The target is the SH3 domain-binding glutamic acid-rich-like protein from Phlebobranchia.

Target sequence: MGIVVYTTSVFLDKSMRDHQDKVLQFLEVNNIEAEIIDLTMHTSARDVMLERMPEDKKNGKVLPPQVFNGDVYCGSYEDFFLASEEGLPFSFFRIPPPPNSYEEKLLIKKNGCP

Starting nanobody, numbered sequentially along the chain: EVQLVESGGGLVQAGESLRLSCAASGSISDAGMAGWYRQPPGKQREGVAAIYRDGSITYAESVKGRFAISKANAKNTVYLQMNSLRPEDTAVYYCKVRLGVLSYWGQGTQVTVSS

Computed backbone of the complex, before any changes:
């Protein structure tokens, strides 16, 4: 099981590209392997992505990037951004933070254990 | 389709410097990421340095202050200047460039640092 990111090569605006880049950049900086699925290159990929997403996340525009870990829906860019602002970007991806990282220490403080 | 070719590897003594080059067969000016990874003997590949579209540069903690990455868009080339080399820097070094959503990798170049 691993991380899957649904992405696009066609951007409605610069903000959309920047948001996708931020998610991909985090994975690259932290050497996290992920499968990248380009919605513009795969005819059925959007339908598969939507089928996998929670119903309450489909009530408006559904824009890439959309992140999964195995069968777990992790979220969109906004979810990643909010998690990052709280110091919990690894938790957004549902993966353990690096040992002795700032995020690990935060999780210990909040939960009493990692 | 972009091809990446690394060069500049070799055998050096501890404390010496090497400069790696990664020549791309096409434009990398709009790359979301361009960077270097390395695979030490018997270990998993790890990130070394990267330049991102937003201008930010990242380094692995073990190479900060010793390595410097740069990108020459006019030459479609990514460089890694490696100073104060140590035996633990011994690895195959790989170039990676992300264009759009696709990542392209070079074949790797061997760097061996003897004590």
């Amino acid at each position: 099981m691993g991380i899957v990111v649904y992405t696009t090569s066609v951007f409605l605006d610069k903000s959309m590209r920047d948001h996708q880049d931020k998610v991909l950049q985090f994975l690259e900086v932290n050497n996290i392997e992920a499968e990248i699925i380009d919605l513009t290159m795969h005819t059925s990929a959007r339908d598969v992505m939507l089928e996998r997403m929670p119903e309450d996340k489909k009530n408006g525009k559904v824009l890439p990037p959309q992140v999964f870990n195995g069968d777990v829906y992790c979220g969109s860019y906004e979810d990643f951004f909010l998690a990052s602002e709280e110091g919990l970007p690894f938790s957004f991806f549902r993966i353990p933070p690096p040992p002795n990282s700032y995020e690990e220490k935060l999780l210990i403080k909040k939960n009493g254990c990692p | 389709e972009v091809q990446l070719v690394e060069s500049g590897g070799g055998l050096v003594q501890a404390g010496e410097s090497l400069r790696l080059s990664c020549a791309a067969s096409g434009s990398i000016s709009d790359a979301g990421m361009a960077g270097w990874y390395r695979q030490p003997p018997g270990k998993q590949r790890e990130g070394v340095a990267a330049i991102y579209r937003d201008g930010s540069i990242t380094y692995a903690e073990s190479v900060k202050g010793r390595f410097a990455i740069s990108k020459a868009n006019a030459k479609n080339t990514v460089y890694l200047q490696m100073n104060s080399l140590r035996p633990e820097d011994t690895a195959v070094y790989y170039c990676k460039v992300r264009l759009g959503v696709l990542s392209y990798w070079g074949q790797g170049t061997q760097v061996t640092v003897s004590s």

Every structure and binding outcome described here comes from computation, not experiment.

Trial 1 makes two substitutions, M33A in CDR1 and G100D in CDR3, and underperforms the starting design, the initial template, in silico. Binder Met33 rests against Glu28 on a target helix, while Gly100 has no steady partner. The variant cannot be placed reliably on the target, and neither substitution can be singled out as the cause.

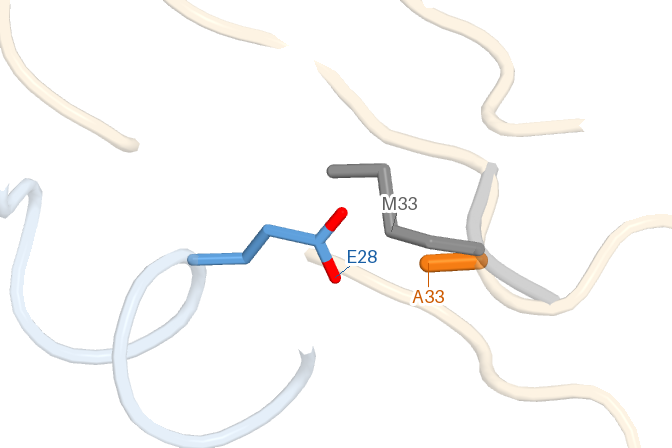
M33A, overlaid on the template's pose, is shown with target Glu28, with the old side chain in gray, the new one in orange and target residues in blue. Only one of the repeated predictions is pictured each time, with dashes for its possible hydrogen bonds; a bond that most other predictions lack is treated as absent in the text.

Trial 2 tests G100D alone, which also underperforms in silico. The glycine has no steady contact to lose, yet the modelled binding mode becomes uncertain, so the contacts do not explain the result.

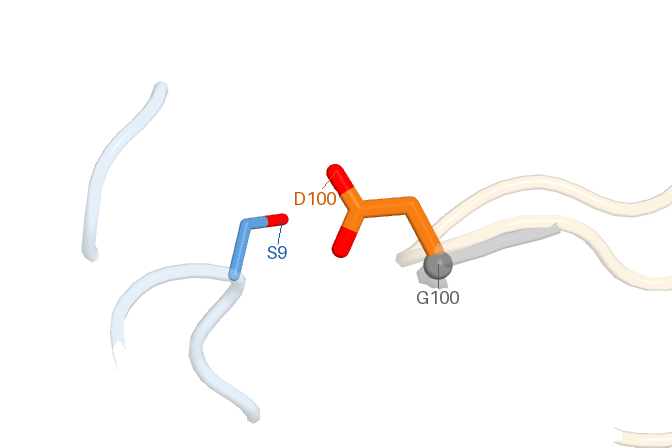
G100D is overlaid on the template's pose near target Ser9.

In trial 3, the CDR1 substitution D30T underperforms the template. Binder Asp30 forms a salt bridge with Arg17 on a target helix. Threonine can hydrogen-bond but has no charge to pair with arginine, which may be why no dependable complex is predicted.

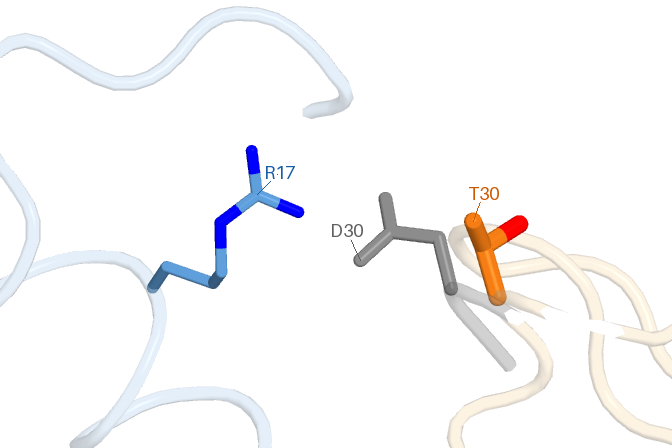
D30T is shown with target Arg17.

Trial 4 introduces D54T in CDR2, and this variant underperforms too. Binder Asp54 pairs with target Lys22 in the template, and the threonine variant has no well-defined placement. Losing the salt bridge may contribute, as may a change in loop shape, since aspartate often stabilizes tight turns.

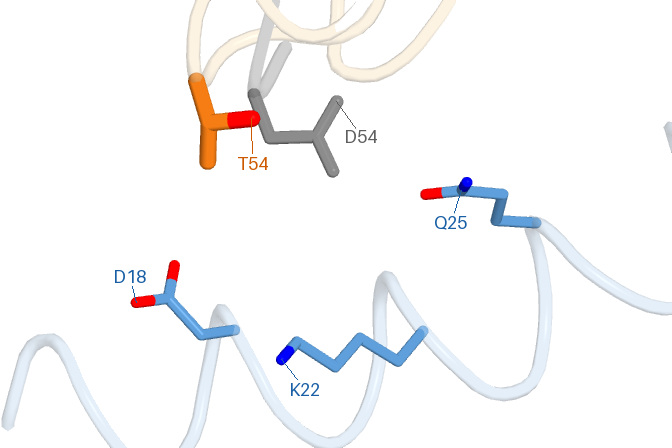
D54T is shown with target Asp18, Lys22 and Gln25.

Trial 5 combines S29A, M33A and Y52F, and outperforms the template in silico. Binder position 29 has no steady contact before or after, and Ala33 only grazes target Glu28, where methionine sat firmly. In CDR2, Phe52 keeps the tyrosine's contacts with target Gln25 and Val29 and adds Glu28. A smaller neighbor and the loss of the hydroxyl may let the ring settle against the helix, though the three effects cannot be separated. All three substitutions enter the template, in which binder Asp54 and Lys96 now make only light contacts in place of their salt bridges.

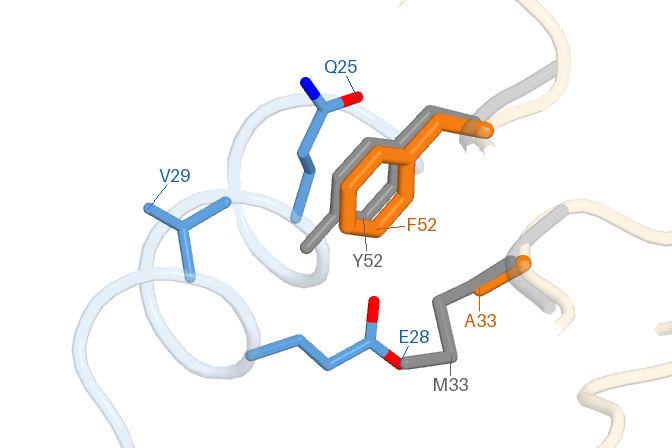
Y52F and M33A are shown with target Gln25, Glu28 and Val29.

With A33E, R53G and K96G, trial 6 underperforms the new template by a wide margin. Binder Arg53 lies against target Arg17, despite their like charges, and forms a salt bridge with Asp21; binder Ala33 and Lys96 both brush Glu28. No reliable complex emerges. Removing two positive charges and adding a negative one probably suits this acidic stretch of helix poorly, although the blame cannot be divided.

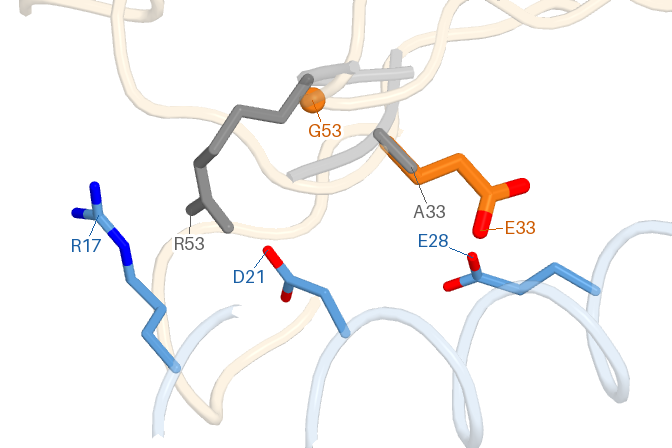
R53G and A33E are overlaid on the template's pose with target Arg17, Asp21 and Glu28.

Trial 7 pairs D30S with D54S and underperforms heavily in silico. Binder Asp30 supplies the salt bridge to target Arg17, whereas Asp54 only skims Lys22 and Gln25. The serine variant's position on the target is unresolved. This agrees with both threonine trials, without showing which aspartate matters more.

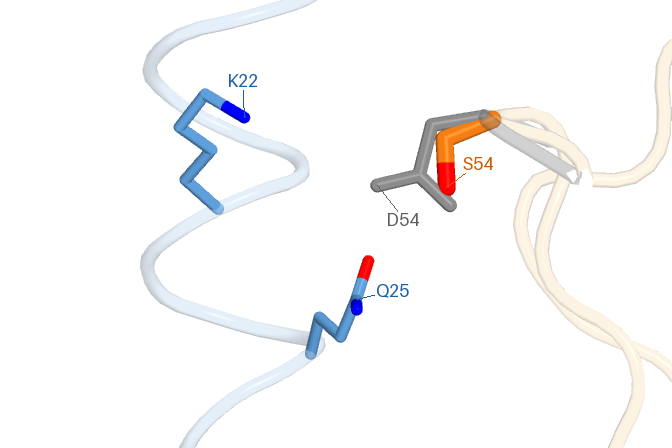
D54S is overlaid on the template's pose with target Lys22 and Gln25.

Trial 8 returns to G100D, now on the Phe52 template, and it underperforms. Binder Gly100 again has no steady partner and the variant again lacks a trustworthy placement, so the contacts offer no explanation.

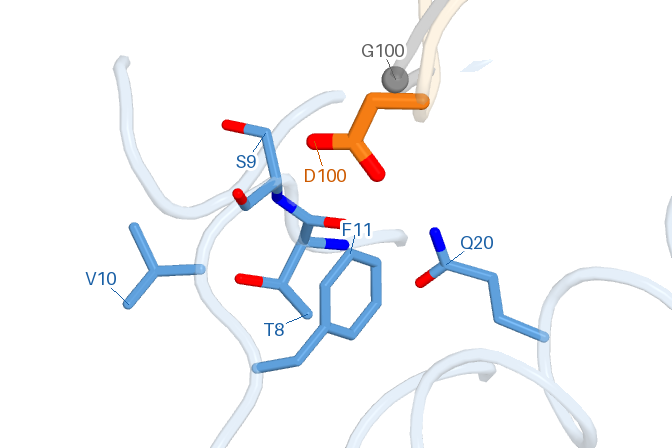
G100D is overlaid on the template's pose among target Thr8, Ser9, Val10, Phe11 and Gln20.

The charge reversal R53E, in trial 9, underperforms sharply. Glutamate might seem a better neighbor for target Arg17 than the binder's arginine, but it would also face Asp21, replacing a salt bridge with repulsion. The model finds no convincing arrangement. This single substitution suggests that Arg53's bridge and packing are worth more than the cost of a nearby like charge.

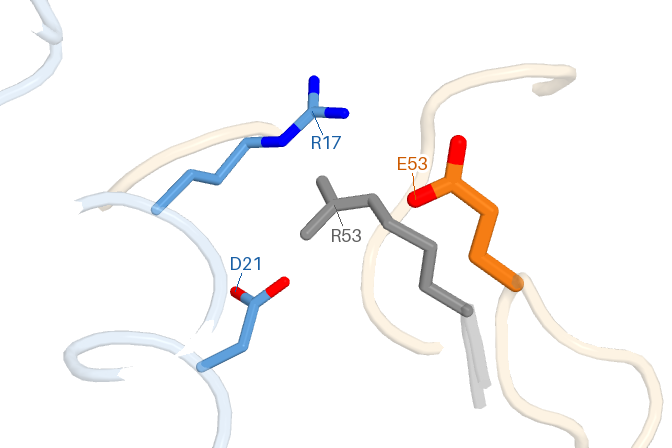
R53E is overlaid on the template's pose with target Arg17 and Asp21.

Trial 10 makes two charge-preserving substitutions, D54E and R98K, and greatly underperforms the template. Binder Asp54 touches the target only lightly, but Arg98 in CDR3 bridges both Asp21 and Glu28 and lies against Leu24. The predicted complex loses definition. Lysine's single amino group probably cannot span two carboxylates as arginine's broad guanidinium does, though the longer Glu54 may also contribute.

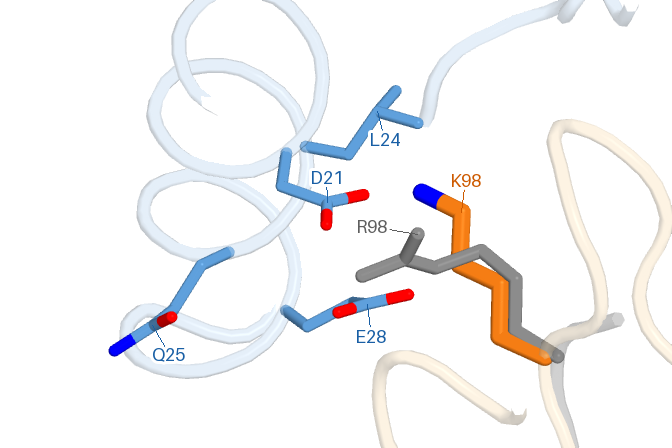
R98K is overlaid on the template's pose with target Asp21, Leu24, Gln25 and Glu28.

In trial 11, A33S, F52L and R53K together underperform by a large margin in silico. Binder Ala33 makes little contact, but Phe52 covers target Gln25, Glu28 and Val29, and Arg53 engages Arg17 and Asp21. The variant has no dependable placement. Leucine stays hydrophobic and lysine stays positive, so losing the flat ring and guanidinium is a plausible cause, though no substitution is isolated.

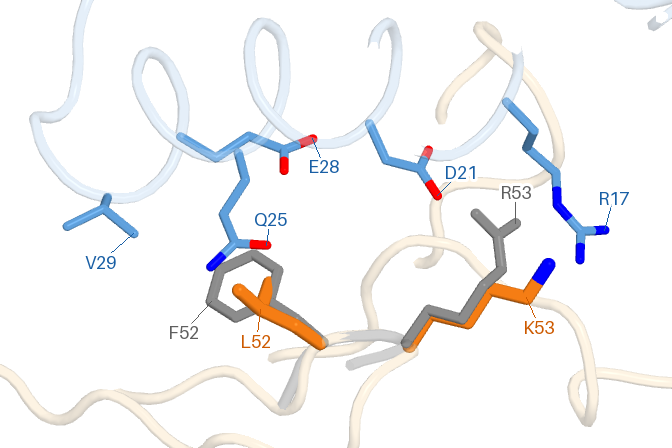
F52L and R53K are overlaid on the template's pose with target Arg17, Asp21, Gln25, Glu28 and Val29.

Trial 12 joins T58S in CDR2 with G100D and strongly outperforms the template in silico. Binder Thr58 rests on target Val29, which the smaller serine hardly reaches. Asp100 now lies against Phe11 in a target loop, where glycine had no steady contact, and the backbone of framework Gly47 gains a hydrogen bond to target Asn31.

Because G100D alone underperforms on this same template, T58S makes the difference, but whether it would help without Asp100 is untested. Dropping the threonine's methyl group may let the nanobody shift enough to make the new contacts at both ends of the site. Both substitutions are carried forward.

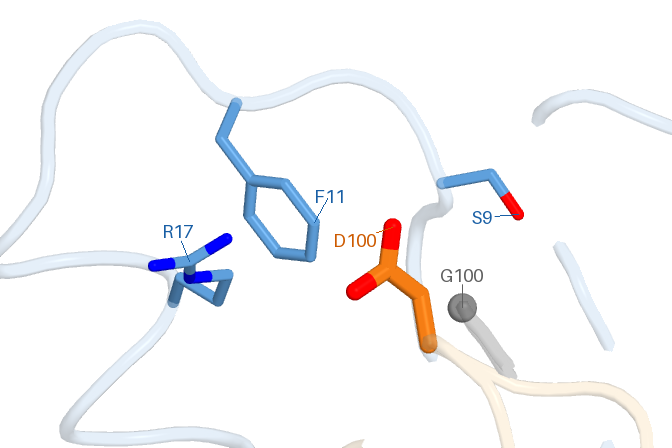
G100D is shown with target Ser9, Phe11 and Arg17.

Trial 13 applies D30S, R53I and R98S, and underperforms the updated template severely. The three original binder residues provide the salt bridges to target Arg17, Asp21 and Glu28. None of the replacements is charged, so it is unsurprising that no clear binding mode is predicted, though their separate costs are unknown.

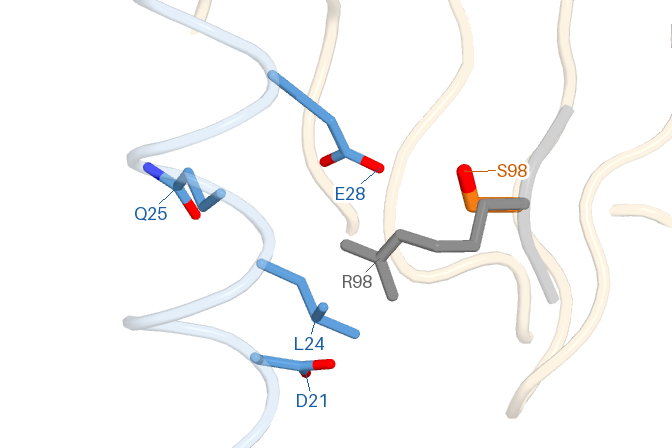
R98S is overlaid on the template's pose with target Asp21, Leu24, Gln25 and Glu28.

A single CDR2 substitution, S56L, makes up trial 14 and underperforms by a wide margin in silico. Binder Ser56 hydrogen-bonds to target Gln25. Leucine cannot make that side-chain bond and brings bulk to a polar contact, either of which could explain why the variant cannot be placed with confidence.

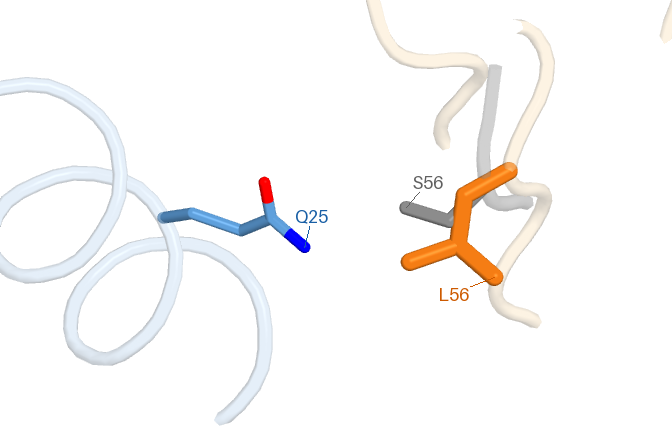
S56L is overlaid on the template's pose with target Gln25.

Trial 15 combines R53S and D54L, and the variant heavily underperforms. Binder Arg53 still engages target Arg17 and Asp21 in the template, while Asp54 merely brushes Gln25. The modelled complex becomes uncertain. Losing the arginine fits the other trials at position 53, but leucine may also disturb the CDR2 turn.

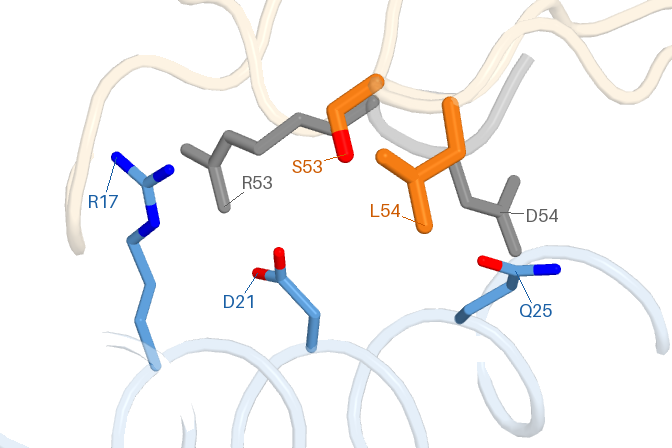
R53S and D54L are overlaid on the template's pose with target Arg17, Asp21 and Gln25.

In trial 16, A34L in CDR1 outperforms the template in silico. Neither alanine nor leucine steadily contacts the target, but binder Lys96 regains its salt bridge with target Glu28. This position usually faces a nanobody's core, so leucine may fill space there and steady the nearby loops, an indirect effect that the contacts cannot confirm. The substitution is kept.

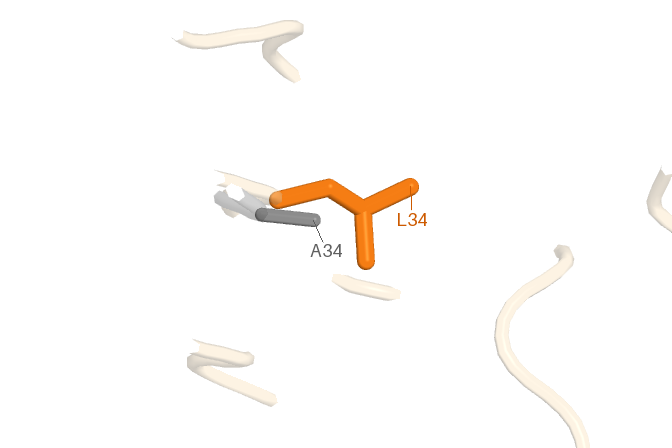
A34L is shown with no target residue close enough to be drawn.

The best design overall carries S29A, M33A, A34L, Y52F, T58S and G100D. It far outperforms the starting design in silico, and its predicted interface is moderately confident.

Final sequence: EVQLVESGGGLVQAGESLRLSCAASGSIADAGALGWYRQPPGKQREGVAAIFRDGSISYAESVKGRFAISKANAKNTVYLQMNSLRPEDTAVYYCKVRLDVLSYWGQGTQVTVSS

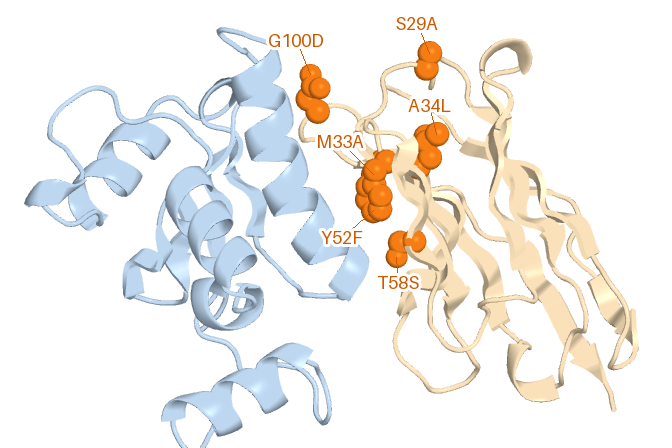
The final complex is shown with the target in pale blue, the binder in pale orange and side chains that differ from the start as orange spheres.

For this target, the predictions favor matching the charges along its helical face. That means an aspartate at binder position 30 for target Arg17, an arginine at 53 for Asp21, an arginine at 98 spanning Asp21 and Glu28, and a lysine at 96 for Glu28. Single substitutions support positions 30 and 53, while the case for 96 and 98 rests on contacts and combined changes. The models also favor an aromatic ring at binder position 52 over target Gln25, Glu28 and Val29, and a small hydrogen-bonding side chain at 56 for Gln25.

At the edges, binder Asp100 meets target Phe11, Val101 rests on Thr7, Ser9 and Asp38, and the Gly47 backbone bonds to Asn31. Asp100 is favored only alongside Ser58, so the two are best kept together, with Leu34 as likely support from within the fold.

The predictions argue against neutralizing or reversing the binder's charged anchors, placing a bulky hydrophobic residue at 56, or assuming that lysine can stand in for arginine. Binder Asp54 is also worth keeping despite its slight contact, since every variant that replaces it underperforms in silico.